Antibody Fv design against a DUF5776 domain-containing protein

The target was a DUF5776 domain-containing protein from Lactobacillaceae, possibly a single domain of it. The site spanned strands, neighbouring loops and a small piece of helix.

Target sequence: MTDNLEHRMFLGRVVTTDDFSSDKSLVQVGGIWYRYHLSGNSTYQDGTDYQVVNNTGNTLHLQKIK

Starting Fv: VH: QVQLVQSGAEVKKPGASVKVSCKASGYTFTKHAMHWVRQAPGQGLEWIGYIDPEYGNAYYNQKFKNRVTMTRDTSTSTAYMELSRLRSEDTAVYYCARLNAIKKHYSNSLDIWGQGTTLTVSS VL: DIQMTQSPSSLSASVGDRVTITCKASQSLSESGYNFLNWYQQKPGKAPKLLIYAASRLQSGVPSRFSGSGSGTDFTLTISPVQAEDFATYYCQQNYDYPFTFGAGTKLELK

Computed backbone of the complex, before any changes:
Amino acid sequence: MTDNLEHRMFLGRVVTTDDFSSDKSLVQVGGIWYRYHLSGNSTYQDGTDYQVVNNTGNTLHLQKIK
Amino acid sequence: QVQLVQSGAEVKKPGASVKVSCKASGYTFTKHAMHWVRQAPGQGLEWIGYIDPEYGNAYYNQKFKNRVTMTRDTSTSTAYMELSRLRSEDTAVYYCARLNAIKKHYSNSLDIWGQGTTLTVSS
Amino acid sequence: DIQMTQSPSSLSASVGDRVTITCKASQSLSESGYNFLNWYQQKPGKAPKLLIYAASRLQSGVPSRFSGSGSGTDFTLTISPVQAEDFATYYCQQNYDYPFTFGAGTKLELK
């Protein structure tokens, strides 16, 4: 059995300020720029790390790490 | 000096499988997604999918989902695409193409392409 | 899937002309000021070559006679002035959502 036919496995990946585009509309993970949504309808906070917790198509779902 | 070099032409019968290789050089193989695109004779370009070479995960166009497998070998900087249960309409040139991952330009573009591998599927 | 419609399918031009090629997407390719649209050139027997990314940004090593414009669903590639080496087929491609899709191509021929 092989995992190479599954969807992208970014679950648990951590992104930092440097992984976001300058206007904070995109995030780079695995060498690809993605659209994203923050959990709980929060807004991006500078200096905060986020974790990929899911995806919907080409949109990553990010959760703030305390 | 960034380049992608693909394996040579293949002739296959319907029902067979083919595995095309794409060897990368001149850049860090694991930092750029590798995409596969095909072009049937006289036709346009069709996206097959991509592989994340660091983790080995792949994402496939649903048209090919049950027939395509993408793999890689990080020790040789080589990506592979295998297409099974071949049909005559799979006759095409198959390209690997690197996704540009340079951060400061936000570029999800295919900036480096292999030379192509011609697959002919005939009885 | 996002459909990409290119026009014209072919055109004839002389060296020195200005040509425009259009590409229309079945949904917006723009989000937060980013345009997820690329242009490629392909000559017979050769792999495609990236010309323009993000709708309007010139790839390194591509001559400035190539330019791209547009947003939303409507995009244009302009070549001015056309030179002998520009006779080729041009493809637009969206990278907004998977599967990535290409226009059917526009063949630029010498008049």

Binder residues are marked HC (heavy chain) or LC (light chain) and numbered sequentially along each chain. All structures were predicted, and each outcome came from comparing computed interfaces, with nothing measured. Each design was made from the parent, meaning the best design up to that point.

The first design carried LC Y96V in CDR-L3. The starting Fv could not be placed reliably on the target, so the tyrosine had no assignable contacts. The design ranked lower and was dropped. Its placement was also uncertain, leaving no structural explanation.

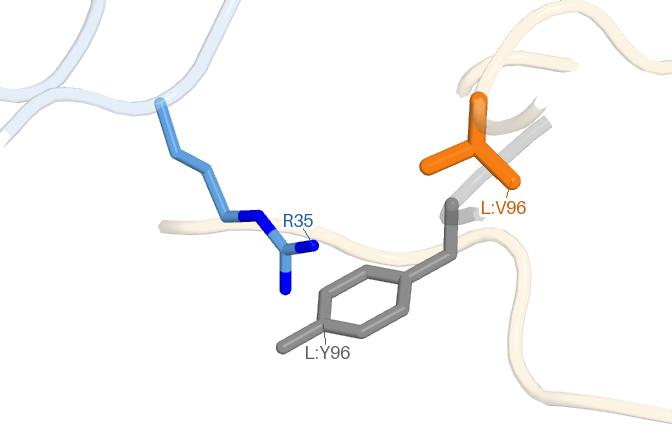
LC Y96V near target R35, with the old side chain gray, the new one orange and the target blue. In every panel, a dashed line is a polar contact in that particular model; some don't hold up in repeat predictions, and the text doesn't count them.

HC Y55R replaced a CDR-H2 tyrosine whose contacts were likewise unknown. The mutation was predicted to be harmful and was not kept. No dependable binding mode emerged to show why.

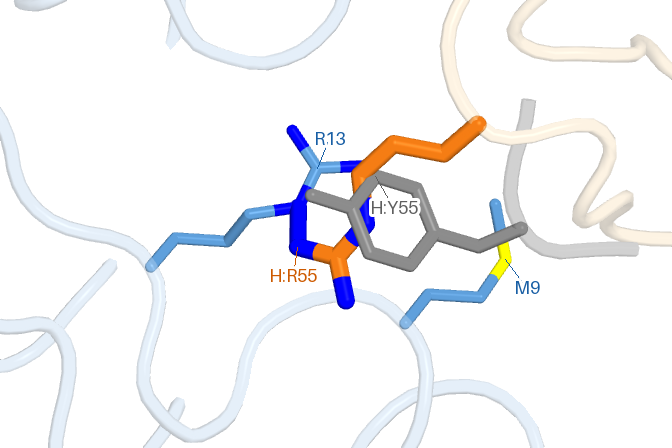
HC Y55R with target M9 and R13.

HC A101P changed a CDR-H3 alanine, again with no defined partners. This design ranked far higher and became the parent. The Fv now had a definite position, with the proline against target Q28 and G31 and its backbone hydrogen-bonded to target W33. Proline restricts the backbone, so it may have held the loop in a shape that fit this strand.

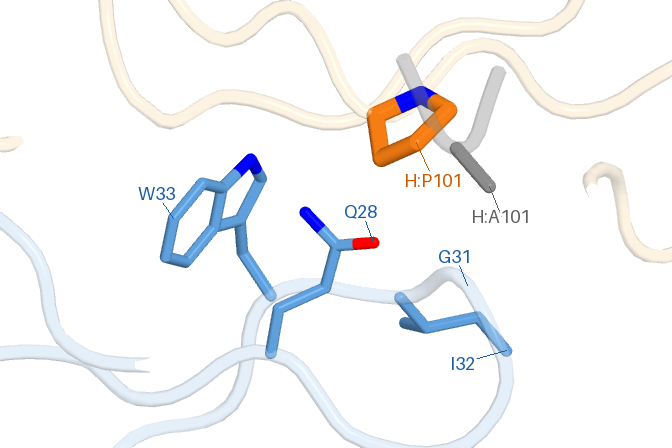
HC A101P with target Q28, G31, I32 and W33.

HC N108A removed a CDR-H3 amide that lay against target W33 and hydrogen-bonded to its backbone. It was predicted to destabilize the complex greatly, and the parent stayed. The Fv lost its defined position, plausibly because a methyl side chain cannot make that bond.

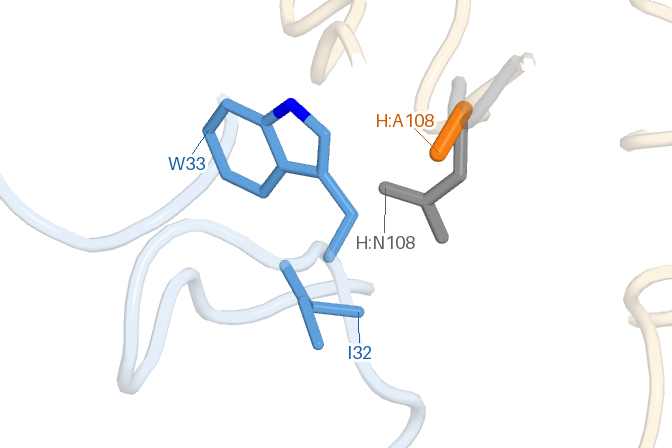
HC N108A, overlaid on the parent's pose, with target I32 and W33.

In CDR-L1, LC Y34L replaced a tyrosine that hydrogen-bonded to target D23 and rested on both it and target L26. The design was far inferior by the score and was discarded. It could not be placed with confidence. Leucine kept hydrophobic character, which suggested that the ring, its hydroxyl or both were needed.

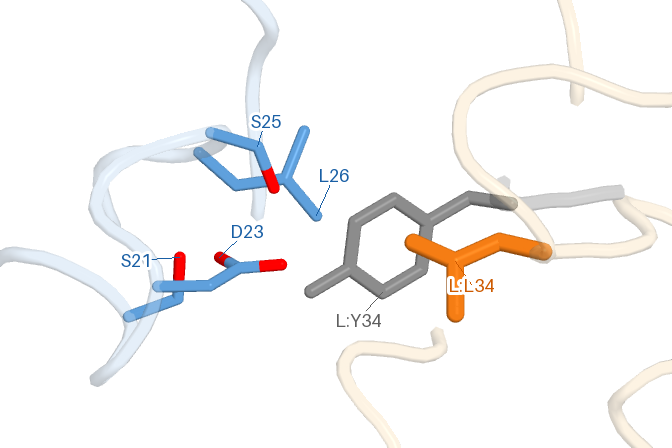
LC Y34L with target S21, D23, S25 and L26.

HC P101R/Y106W altered the proline that met target Q28, G31 and W33, along with a CDR-H3 tyrosine that contacted target S21, S22 and W33 and hydrogen-bonded to the side chain and backbone of S22. The pair ranked far lower and was rejected. No reliable pose remained. Added loop flexibility or the missing hydroxyl could have been responsible, but the mutations were not tested separately.

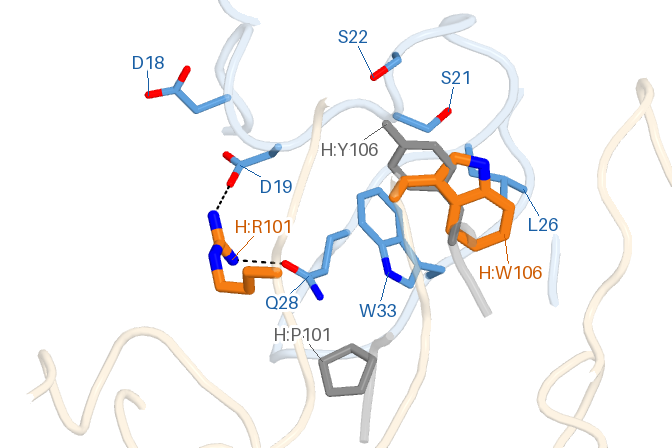
HC P101R/Y106W with target residues including S21, S22, Q28 and W33.

HC Y59F/LC S32D changed a CDR-H2 tyrosine lying against target E6 and a CDR-L1 serine that only grazed target D23 and S25. The combination was predicted to be harmless but no improvement, so the parent was retained. The phenylalanine still met target E6, and the aspartate rested on target S25. Target M9 gained contact with HC Y50 and HC N57 while losing LC Y98. These small shifts may have balanced out.

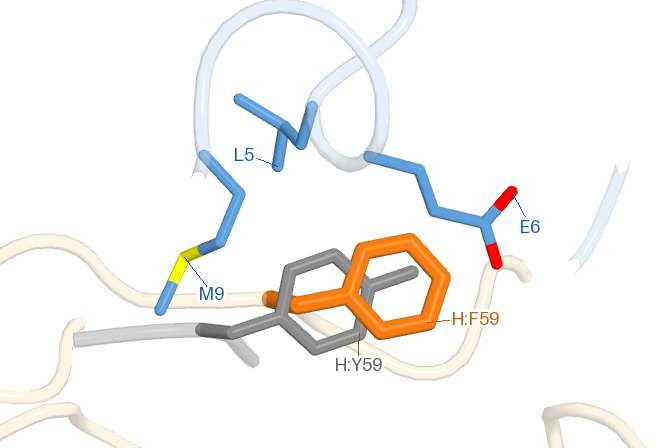
HC Y59F with target L5, E6 and M9.

HC N108D put an acid in place of the amide bonded to the backbone of target W33. It was predicted to be very harmful and was dropped. The binding mode became uncertain. Aspartate has nearly the shape of asparagine, but its charged side chain cannot donate a hydrogen bond. Together with the alanine result, this pointed to a need for a neutral donor.

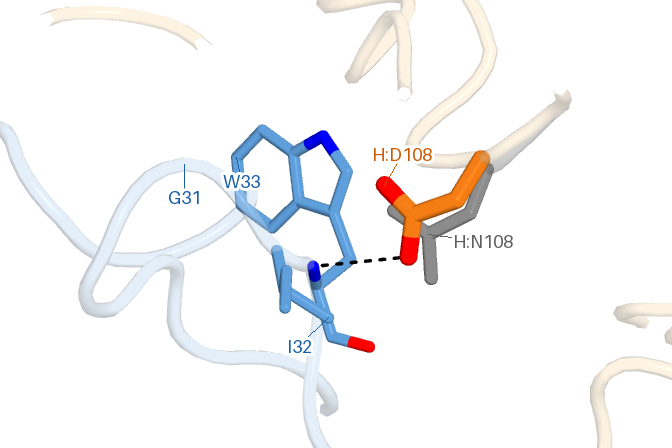
HC N108D with target G31, I32 and W33.

LC D97F replaced a CDR-L3 aspartate that touched target N58 and hydrogen-bonded to its backbone. The design ranked lower than the parent and was set aside. The ring lay on target G57 instead, and the backbone of LC Y98 gained a hydrogen bond to target N58. Apparently these did not make up for the aspartate's polar contact.

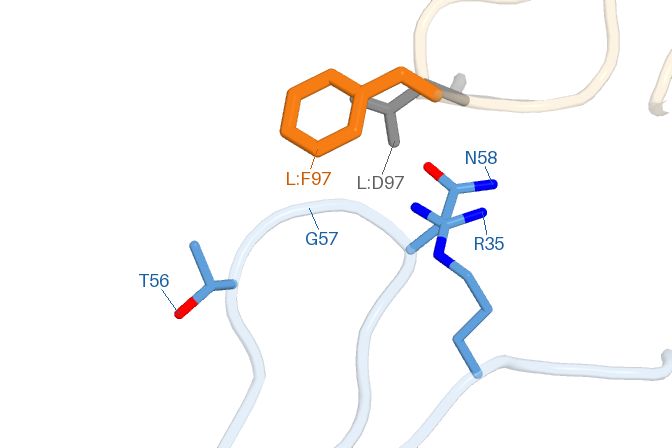
LC D97F with target R35, T56, G57 and N58.

HC P101G/S107G substituted both the proline beside target Q28, G31 and W33 and a CDR-H3 serine in marginal contact with W33. By the score it was far inferior, and it was not kept. The Fv had no settled position. The glycines probably made the loop too flexible, though neither could be blamed alone.

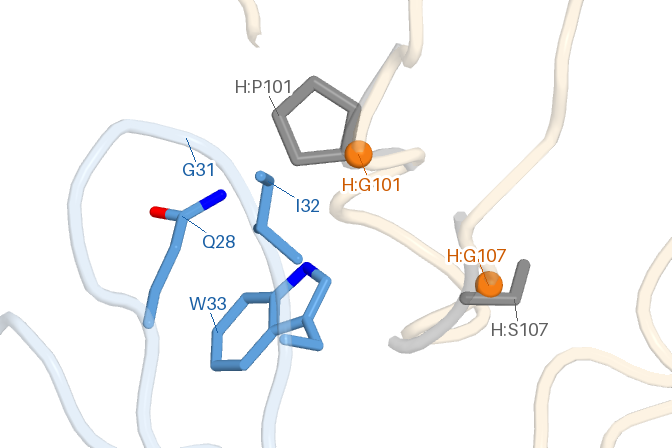
HC P101G/S107G with target Q28, G31, I32 and W33.

LC D97P changed the aspartate bonded to the backbone of target N58. A large destabilization was predicted, leaving the parent in place. No trustworthy pose was found. Like phenylalanine, proline lacks the carboxylate, and it may also have distorted CDR-L3.

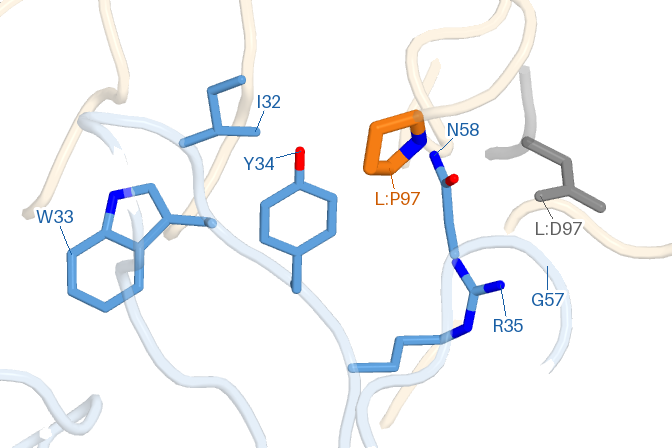
LC D97P, overlaid on the parent's pose, with target residues including R35, G57 and N58.

HC S107T added a methyl group to the serine that brushed target W33. The design ranked far lower and was discarded. Threonine brushed W33 too, while HC Y106 no longer packed against target S22. A branched side chain may have disturbed the loop, but the contacts did not explain so large an effect.

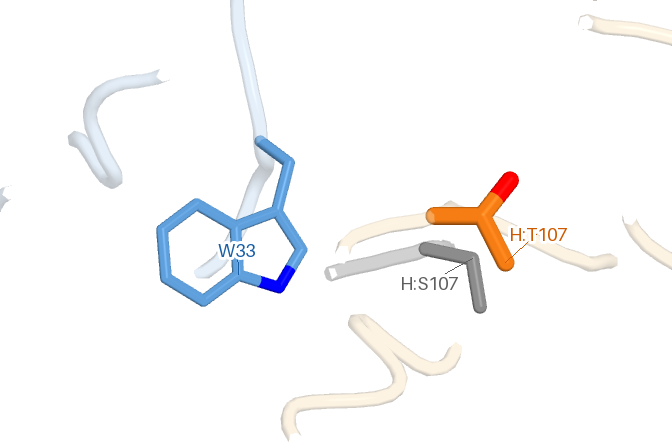
HC S107T with target W33.

LC E31Y replaced a CDR-L1 glutamate that lay against target R35 and formed a salt bridge with it. The mutation was predicted to be helpful and joined HC A101P in the parent. The tyrosine contacted target S25, L26 and R35, and LC F36 now reached L26 as well. The broader packing seemed to outweigh the lost charge pair.

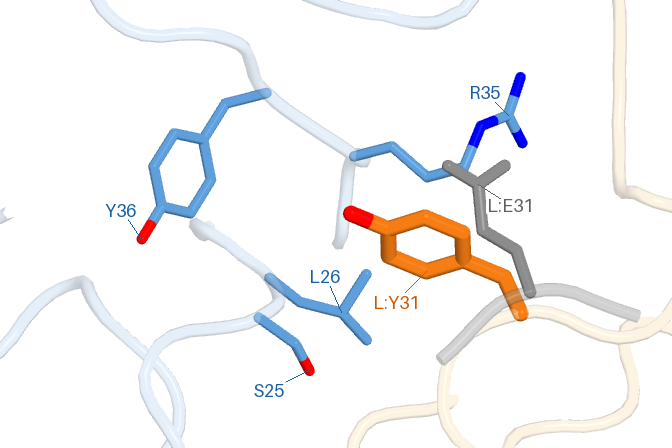
LC E31Y with target S25, L26, R35 and Y36.

HC A33S/N57D changed a CDR-H1 alanine resting on target I32 and a CDR-H2 asparagine hydrogen-bonded to target R13. This design was superior by the score, and both mutations were carried forward. The serine stayed on target I32, while the aspartate formed a salt bridge with target R13. Charge pairing was a plausible contributor, although neither mutation was tested alone.

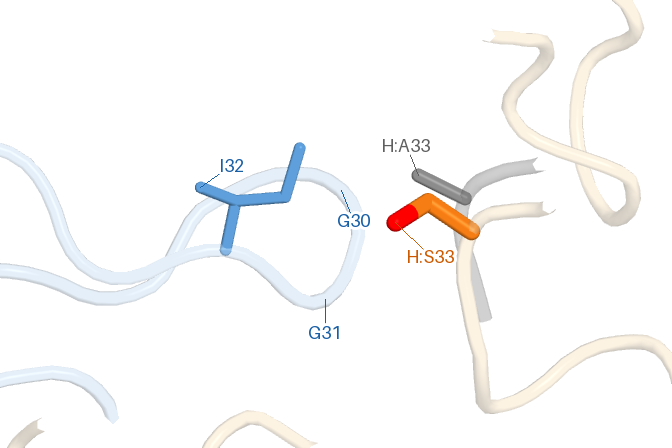
HC A33S with target G30, G31 and I32.

LC Y34E replaced the tyrosine that hydrogen-bonded to target D23 and touched target L26. It ranked lower and was not adopted. The glutamate made no consistent contact and may have been repelled by target D23. As with leucine, the ring and hydroxyl were lost.

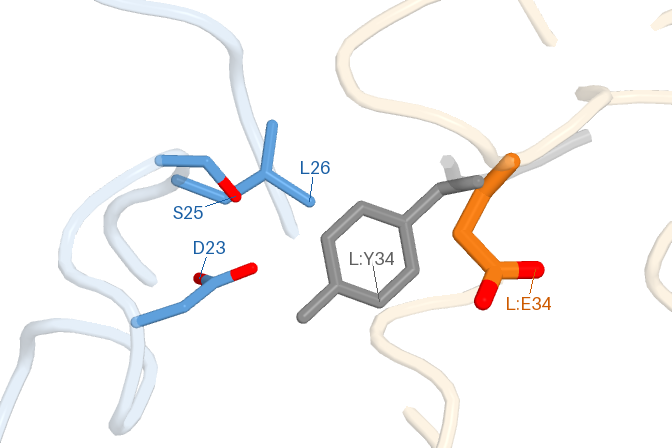
LC Y34E with target D23, S25 and L26.

The best design was HC A33S/N57D/A101P with LC E31Y. It ranked far higher than the starting Fv, and its interface was predicted with confidence.

Final Fv: VH: QVQLVQSGAEVKKPGASVKVSCKASGYTFTKHSMHWVRQAPGQGLEWIGYIDPEYGDAYYNQKFKNRVTMTRDTSTSTAYMELSRLRSEDTAVYYCARLNPIKKHYSNSLDIWGQGTTLTVSS VL: DIQMTQSPSSLSASVGDRVTITCKASQSLSYSGYNFLNWYQQKPGKAPKLLIYAASRLQSGVPSRFSGSGSGTDFTLTISPVQAEDFATYYCQQNYDYPFTFGAGTKLELK

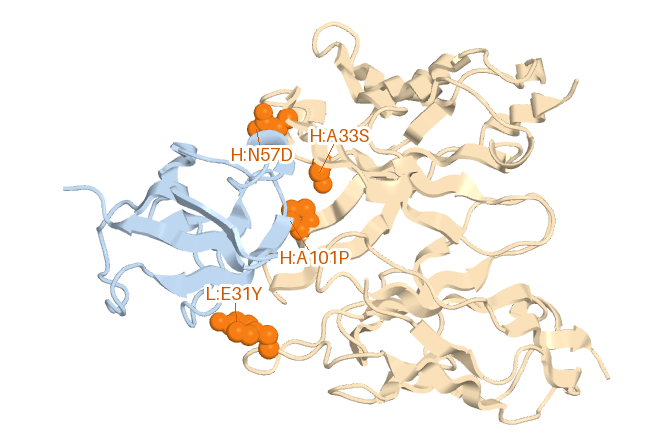
The final complex, with the target pale blue, the binder pale orange and the mutated side chains as orange spheres.

The predictions favored a CDR-H3 fitted closely around target W33, with a rigid proline at HC 101, a small serine at HC 107 and an amide at HC 108 to bond to the target backbone. HC Y106 extended this patch to target S21 and S22. They also favored tyrosines at LC 31 and LC 34 over target L26, the latter bonding to target D23. In the final model, acids met the target's arginines: HC D52 and HC D57 paired with R13, and LC D97 paired with R35 while bonding to the backbone of target N58.

The predictions argued against alanine or an acid at HC 108, threonine at HC 107, leucine or glutamate at LC 34, and phenylalanine or proline at LC 97. Both paired changes that removed HC P101 were also strongly disfavored.